# Mutations at a nanobody interface with ThiS

The target is the sulfur carrier protein ThiS from Pseudomonadota.

Target sequence: MTATDTEPTTITITITVNGSPETTSARTLQAWVDARGVPPAALATAVNGNFVPRSQRAQQPLAEGDTILTFQPIEGG

Starting nanobody, numbered sequentially along the chain: QVQLQESGGGLVQAGGSLRLSCAASGRTDSIDAVAWFRQTPGKEREFVAAILLKDGVTLYADSVKGRLTISRGNAKNTVSLQMNVLKPDDTAVYYCAAIRFIRGENYSYWGQGTQVTVSS

The two are predicted to dock like this:
């Protein structure tokens, strides 16, 4: 057994985030948020026009062609 | 260089209604969305509703869906938040934010806030 058998099975998809295309291997909205490093408590998110609360992000799958919108409260004001 | 001014807050009894307004001035031609957030003492700001200005798509937090309606106002560069069937839990300072999306990142300009108080 010497063949390269470590080819990743990671599937990437193309999604649109705030109007810009990007690729991701995240399977859920929570995984996507975690990869960006944004504090999740400060972030509001929607997938395909539907609001996804923080507590439900782990159950929100991402698929090819999905759109994500983010809205962050900015300190100040 | 966007300035926002909220108005329409006040004191109302539970079950009542208020209409908040968010007027934008300055460089408003590049705003992608207007959102409302609210904040109670000791808690983080909480998303309420947003409207995408290009296509009119609206988004609502679950806690307000069916009771609050975000829409473009009749006045130029104005967004309204119609608030019906208000509950004491809706008591907060309401902030509007003008949002630009640049290369997938979110950039926000905030108003000064308007107080909404719902008495039981």
């Amino acid at each position: 057994m010497t063949a390269t058998d470590t080819e990743p099975t990671t599937i990437t998809i193309t999604i649109t985030v705030n109007g810009s295309p990007e690729t991701t291997s995240a399977r859920t909205l929570q995984a996507w948020v975690d990869a960006r490093g944004v504090p999740p408590a400060a972030l509001a998110t929607a997938v395909n026009g539907n609001f996804v609360p923080r507590s439900q992000r782990a159950q929100q799958p991402l698929a090819e062609g999905d759109t994500i919108l983010t809205f962050q409260p900015i300190e100040g004001g | 260089q966007v300035q926002l001014q909220e108005s329409g807050g006040g004191l109302v009894q539970a079950g009542g209604s208020l209409r908040l307004s968010c007027a934008a001035s300055g460089r408003t031609d590049s705003i992608d969305a207007v959102a409302w957030f609210r904040q109670t003492p000791g808690k983080e700001r909480e998303f309420v509703a947003a409207i995408l200005l290009k296509d009119g798509v609206t988004l609502y937090a679950d806690s307000v869906k069916g009771r609050l309606t975000i829409s473009r106002g009749n006045a130029k560069n104005t967004v309204s938040l119609q608030m019906n069937v208000l509950k004491p839990d809706d008591t907060a300072v309401y902030y509007c934010a003008a949002i630009r999306f640049i290369r997938g990142e979110n950039y926000s300009y905030w108003g000064q806030g308007t107080q909404v108080t719902v008495s039981s």

All structures and binding outcomes here are computed predictions rather than measurements.

## 1. A50W + F101H

On the matter of A50W + F101H, predicted binding suffers greatly. In the template, the starting design, Ala50 of CDR2 rests against target Phe71, and Phe101 of CDR3 against target Asn18 and Leu69. The candidate cannot be placed reliably on the target. Tryptophan may crowd Phe71 and histidine offers a more polar ring, but their effects cannot be separated.

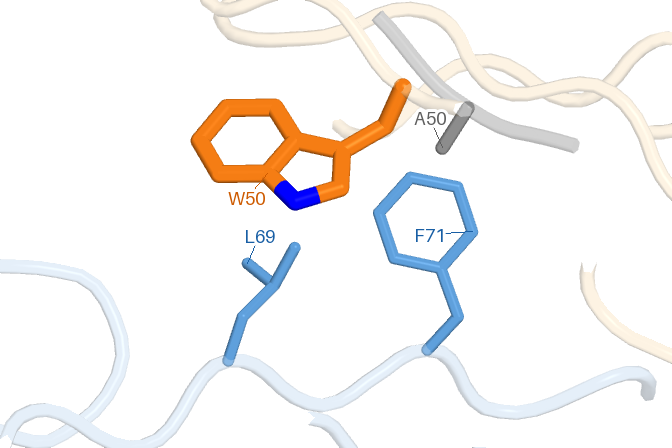
A50W beside target Leu69 and Phe71, with the old side chain gray, the new one orange and target residues blue. Throughout, dashed lines are the polar contacts of just the one model drawn; the discussion ignores those that don't recur across predictions.

## 2. L59E + G104V

If the binder takes on L59E + G104V, its predicted engagement with the target is severely impaired. Leu59 of CDR2 covers target Ala46, Gly49, Asn50 and Phe71, while the backbone of Gly104 in CDR3 hydrogen-bonds to target Asn18 and Ser20. No dependable complex emerges. A charge on a largely nonpolar patch or a branched residue in the loop could each be responsible.

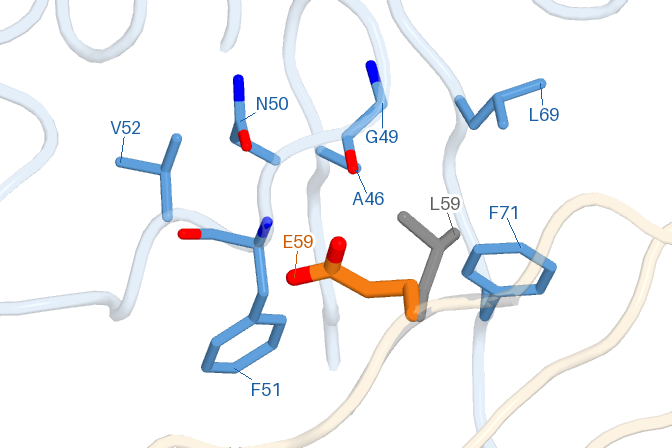
L59E, overlaid on the template's pose, near target Ala46, Gly49, Asn50 and Phe71.

## 3. G104E

Were the binder to take on G104E, the expected result would be a large loss of binding. With this mutation alone, the binding mode becomes uncertain. Glutamate probably either lacks room or disturbs the backbone shape that lets Gly104 reach target Asn18 and Ser20.

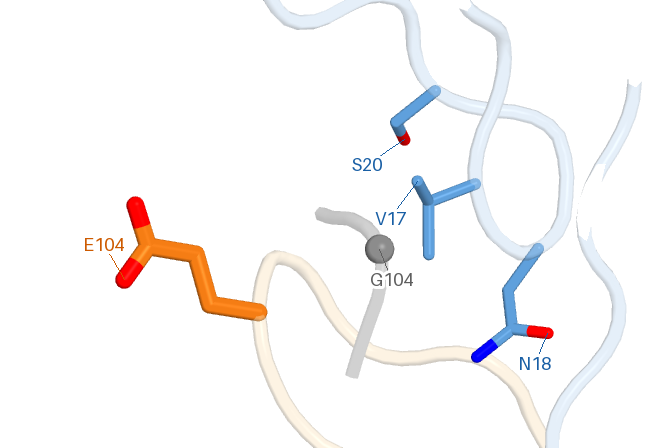
G104E with target Val17, Asn18 and Ser20.

## 4. I99D + F101Y

For the I99D + F101Y variant, modelled binding deteriorates sharply, leaving no credible placement. Ile99 of CDR3 lies against target Phe71, where a charged aspartate would be costly to bury. That seems the likelier cause, although the hydroxyl added at binder position 101, near target Asn18 and Leu69, may contribute.

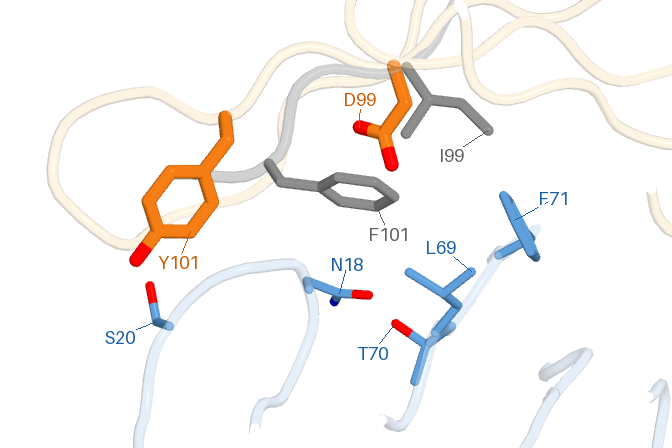
I99D + F101Y, overlaid on the template's pose, near target Asn18, Leu69 and Phe71.

## 5. L52W

It would seem that L52W leaves predicted affinity far lower. Leu52 of CDR2 makes a leucine-to-leucine contact with target Leu69, whereas the tryptophan candidate finds no convincing orientation. Since both side chains are hydrophobic, size or shape is the probable obstacle.

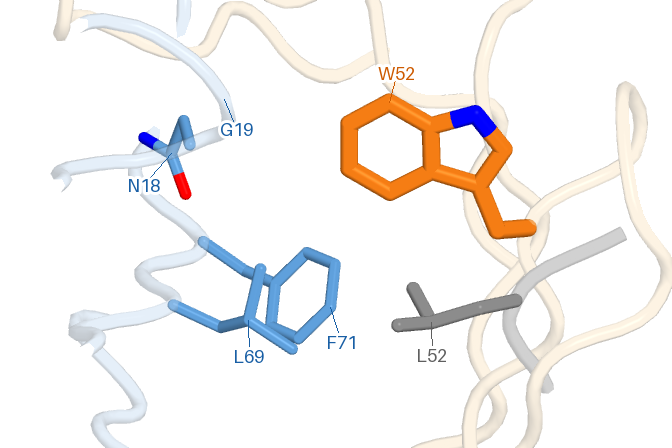
L52W beside target Asn18, Leu69 and Phe71.

## 6. L59Y + F101H

Applied to the template, L59Y + F101H strongly disfavors computed binding, and the complex is unresolved. Tyrosine may be too large for Leu59's seat over target Ala46 and Phe71. However, F101H also appears in candidate 1 and could account for both results.

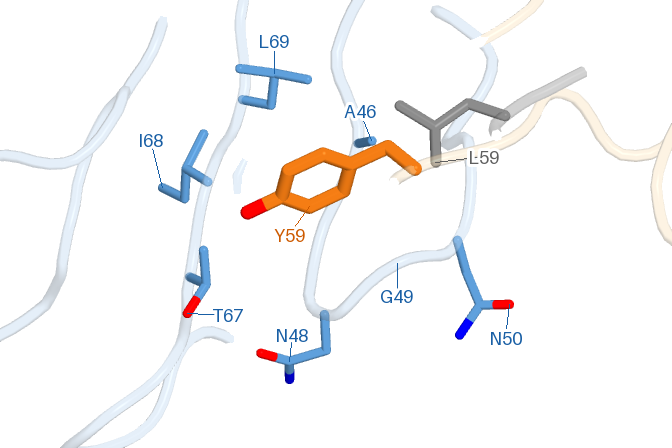
L59Y near target Ala46, Gly49, Asn50 and Leu69.

## 7. L59S + S108T

With L59S + S108T, predicted binding suffers heavily, and no trustworthy arrangement is found. Ser108 of CDR3 only grazes target Gln72 and Ile74, and threonine is a modest change. Suspicion therefore falls mainly on the small, polar serine at binder position 59, which would leave the patch around target Ala46 and Phe71 poorly covered.

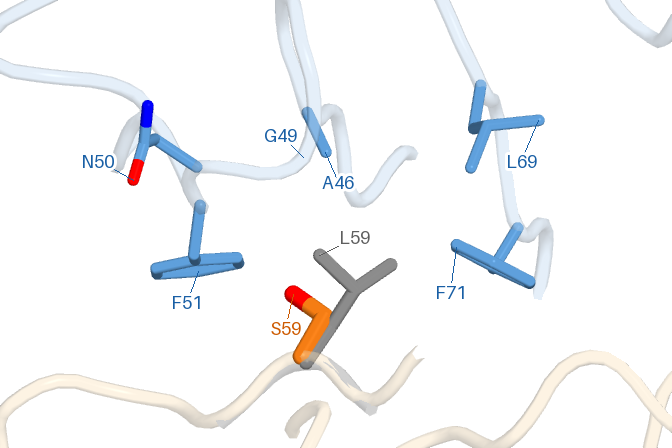
L59S, overlaid on the template's pose, near target Ala46, Phe51 and Phe71.

## 8. I99V + G104S

If the binder takes on I99V + G104S, its engagement is expected to be roughly preserved. Val99 still meets target Phe71. Ser104 keeps the backbone hydrogen bond to target Asn18, exchanges the one to Ser20 for one to Arg36, touches Val17 and bonds to Glu22. The backbone of binder Arg103 now reaches Ser20. A small polar residue appears to fit, but the rearrangement brings no net gain and the template stays.

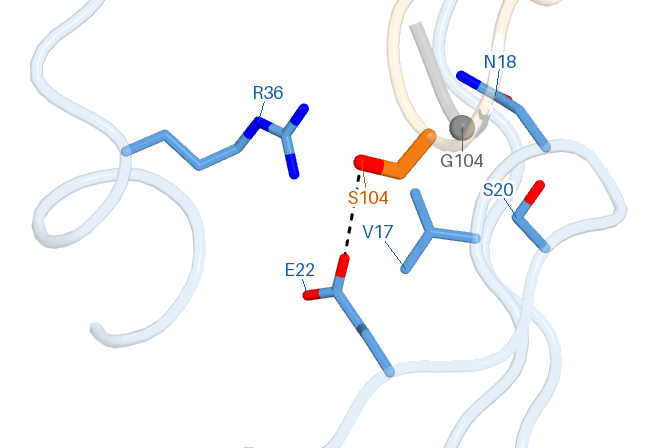
G104S among target Val17, Asn18, Ser20, Glu22 and Arg36.

## 9. S108N

Were the binder to take on S108N, the predicted result would be an improvement in binding. Where serine only brushes the target, Asn108 hydrogen-bonds to the backbone of Gln72, and binder Asn106 gains a bond to that same backbone. The longer amide side chain plausibly spans a gap that serine cannot. This candidate becomes the template.

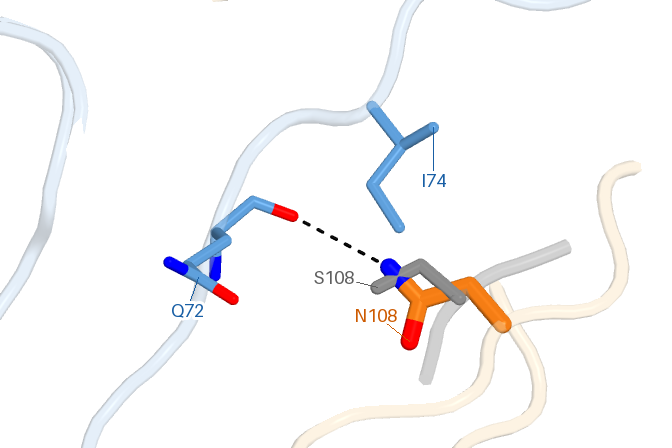
S108N beside target Gln72 and Ile74.

## 10. L52F + T58Y

For the L52F + T58Y variant, computed binding deteriorates greatly, with no well-defined complex. Both mutations put aromatic rings into CDR2, replacing Leu52 against target Leu69 and Thr58, which skims target Gly49. The result echoes L52W and suggests little room at binder position 52, though Tyr58 may share the blame.

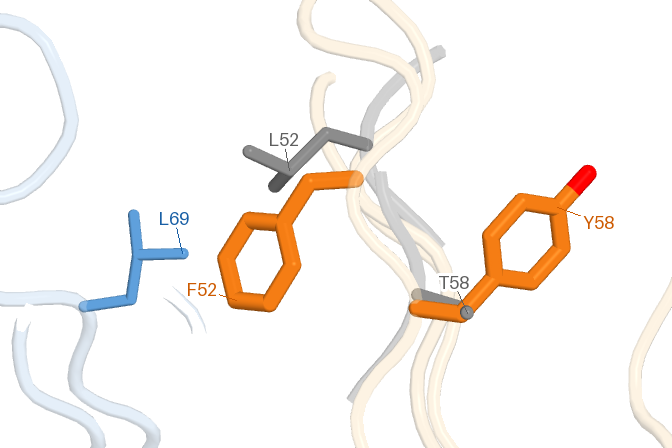
L52F + T58Y with target Leu69.

## 11. R103G + N106S

It would seem that R103G + N106S leaves modelled affinity lower. In CDR3, position 103 remains marginal to target Ser20. Ser106 hydrogen-bonds to target Thr70 but gives up asparagine's bond to the Gln72 backbone. In the framework, Phe37 loses contact with target Gln72 and Pro73, and a new salt bridge from Glu44 to target Arg54 apparently fails to compensate.

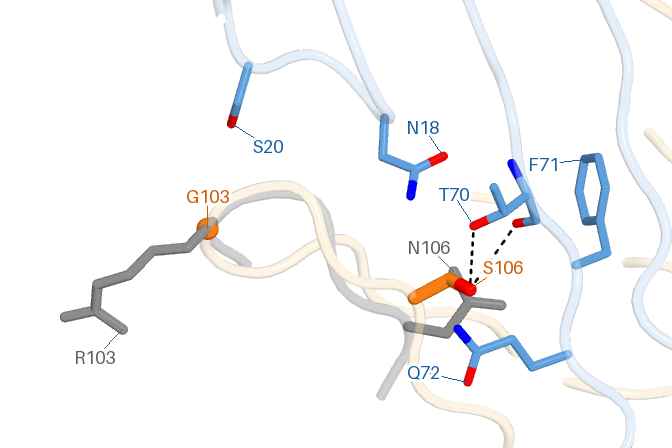
R103G + N106S near target Ser20, Thr70 and Gln72.

## 12. L52K + G104S

Applied to the template, L52K + G104S disfavors predicted binding. Lys52 still lies against target Leu69, while Ser104 retains the backbone bond to Asn18 and adds contacts with Val17 and Arg36. These contacts do not explain the decline. Because G104S is tolerated in candidate 8, the charge beside Leu69 is the likelier cost.

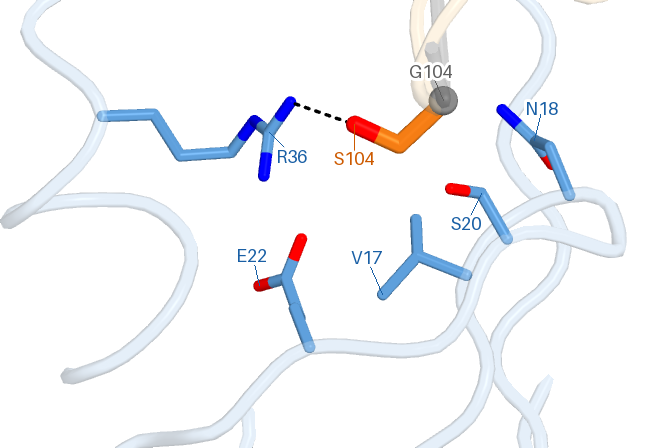
G104S with target Val17, Asn18 and Arg36.

## 13. I99V

On the matter of I99V alone, predicted binding is essentially unaffected. Valine maintains the contact with target Phe71, and binder Ala33 and Ala35 now touch that ring too, perhaps making up for the shorter side chain. The template keeps Ile99.

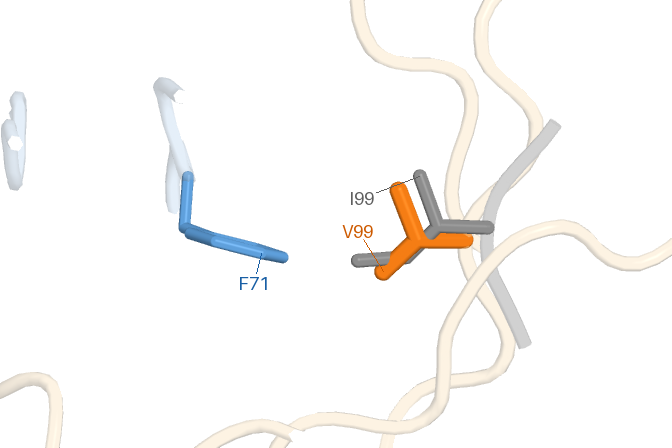
I99V against target Phe71.

## 14. L59V + Y107H

If the binder takes on L59V + Y107H, its engagement is predicted to be enhanced. Val59 relinquishes target Asn50 but holds the nonpolar Ala46, Phe51 and Phe71. Neither tyrosine nor histidine at CDR3 position 107 makes a lasting target contact. Nearby, however, binder Asn108 gains a backbone-to-backbone hydrogen bond with the target's terminal Gly77, and binder Tyr109 settles against that glycine. A closer fit at 59 or a reshaped loop could explain the gain, and both mutations enter the template.

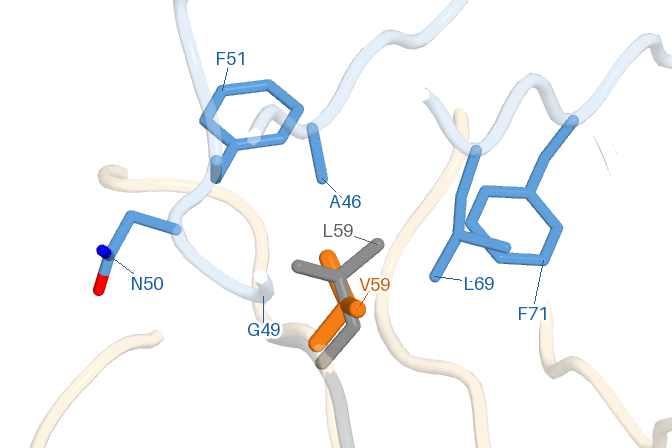
L59V among target Ala46, Asn50, Phe51 and Phe71.

## 15. N106S

Were the binder to take on N106S, the computed result would be a loss of binding. Asn106 hydrogen-bonds to the backbones of target Thr70 and Gln72, whereas serine here scarcely reaches them. Binder Asn108 and Tyr109 also release target Gly77, suggesting that Asn106 helps position the neighboring stretch of CDR3.

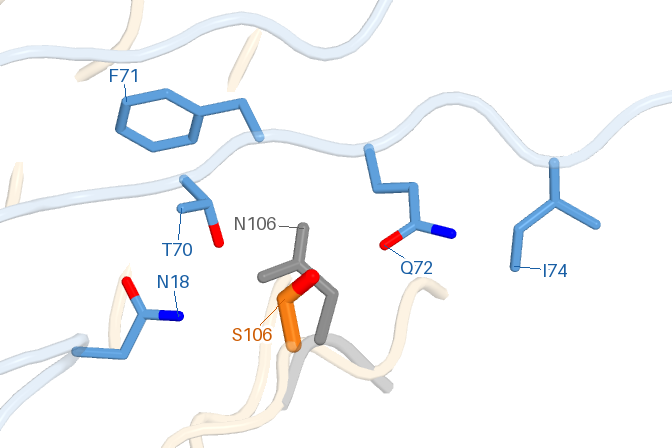
N106S near target Asn18, Thr70 and Gln72.

## 16. E105Y + N106V

For the E105Y + N106V variant, predicted binding deteriorates steeply. Glu105 of CDR3 forms a salt bridge with target Arg36, but Tyr105 finds no stable partner. Valine's side chain cannot hydrogen-bond, so the links from position 106 to target Thr70 and Gln72 disappear, and Asn108 loses its bond to target Gly77. Removing adjacent polar anchors probably compounds the damage.

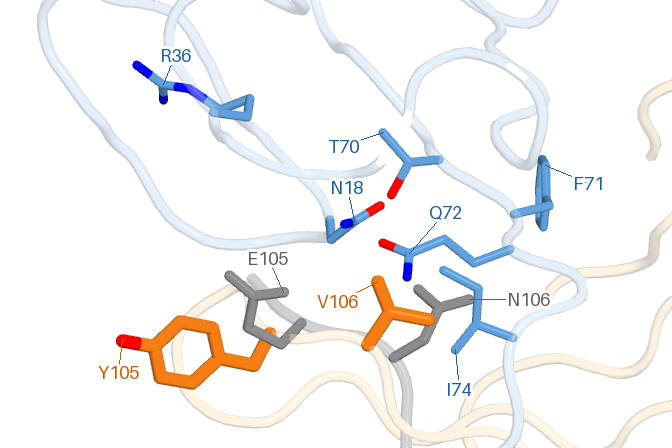
E105Y + N106V near target Arg36, Thr70 and Gln72.

## 17. F101L + R103Y

It would seem that F101L + R103Y leaves expected affinity much lower, with the binder's position in doubt. In the template, Phe101 leans on target Asn18 and Arg103 has only a glancing contact with Ser20. Leucine may not reproduce the flat aromatic face, or Tyr103 may disturb the loop.

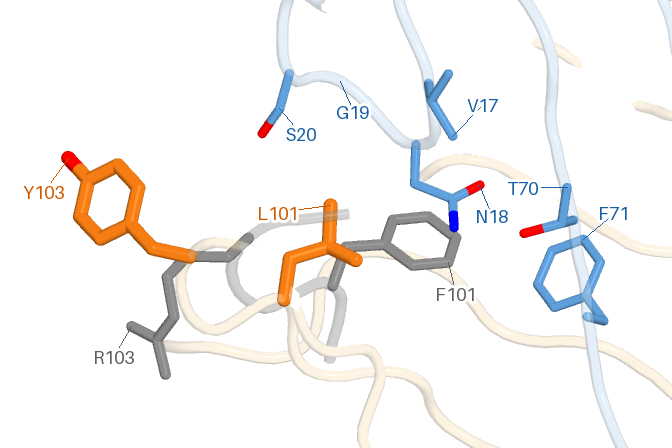
F101L + R103Y near target Asn18, Ser20 and Phe71.

## 18. E105Y + N108K

Applied to the template, E105Y + N108K disfavors modelled binding. Tyr105 trades the salt bridge for packing against target Arg36, Gly76 and Gly77. Lys108 bonds to the backbones of target Gln72 and Ile74 and contacts Pro73 and Glu75, but no longer holds Gly77. Binder Asn106 also loses target Gln72, and binder Tyr109 loses Gly77. The new contacts apparently do not repay these losses.

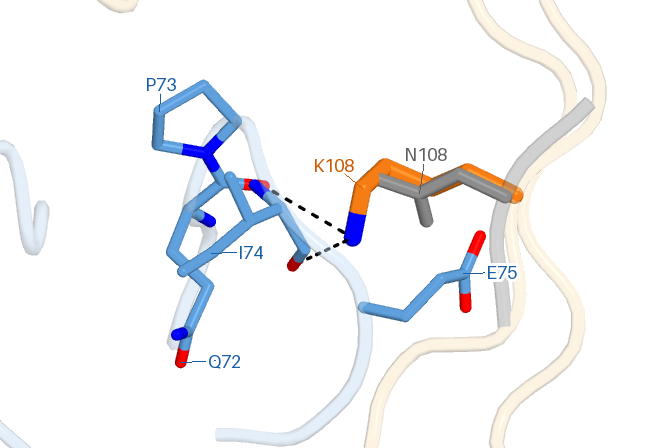
N108K along target Gln72, Pro73, Ile74 and Glu75.

## 19. V59G + F101Q

With V59G + F101Q, predicted binding suffers drastically, and no reliable complex forms. Glycine removes the side chain covering target Ala46, Phe51 and Phe71, while glutamine replaces the ring against target Asn18. Either loss of hydrophobic surface might suffice.

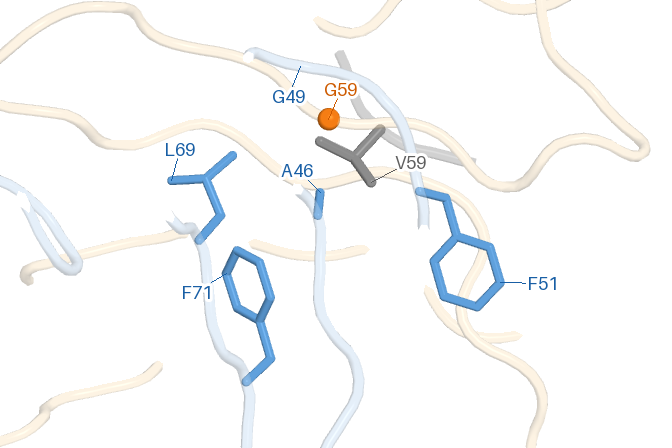
V59G near target Ala46, Phe51 and Phe71.

## The final design and the target's preferences

The best design is candidate 14, which carries L59V + Y107H + S108N. Its predicted binding is far better than that of the starting nanobody, and its interface is modelled with moderate confidence.

Final sequence: QVQLQESGGGLVQAGGSLRLSCAASGRTDSIDAVAWFRQTPGKEREFVAAILLKDGVTVYADSVKGRLTISRGNAKNTVSLQMNVLKPDDTAVYYCAAIRFIRGENHNYWGQGTQVTVSS

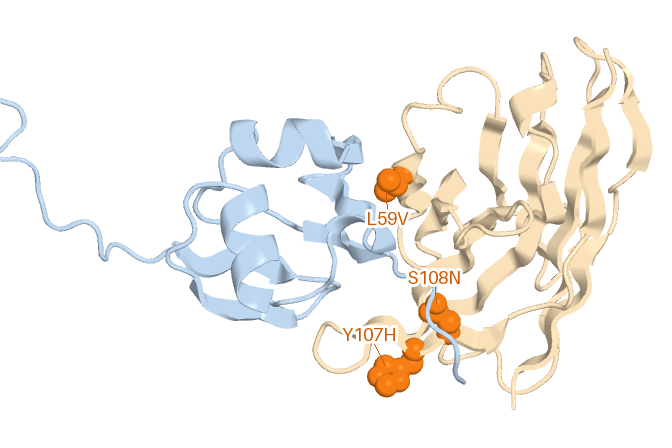
The final complex, with the target pale blue, the binder pale orange and side chains that differ from the start as orange spheres.

The predictions favor a closely fitted hydrophobic surface around target Phe71, Phe51 and Leu69. Binder Phe37, Phe47, Ala50, Val59 and Ile99 gather around Phe71, while Leu52 meets Leu69 and Trp110 meets target Pro73. Aliphatic side chains of moderate size suit binder positions 52, 59 and 99. Candidates with aromatic bulk at 50, 52 or 59, charge at 52, 59 or 99, or a very small residue at 59 all fare worse. So does every candidate lacking Phe101. Most of these mutations come in pairs, however, which leaves their individual costs uncertain.

Along CDR3, the predictions favor polar anchors: glycine or perhaps serine at 104 for a backbone bond to target Asn18, glutamate at 105 opposite Arg36, and asparagines at 106 and 108 to reach the target backbone at Thr70, Gln72 and Gly77. They argue against enlarging position 104 beyond serine, shortening Asn106 or giving up the salt bridge, even in exchange for new contacts elsewhere.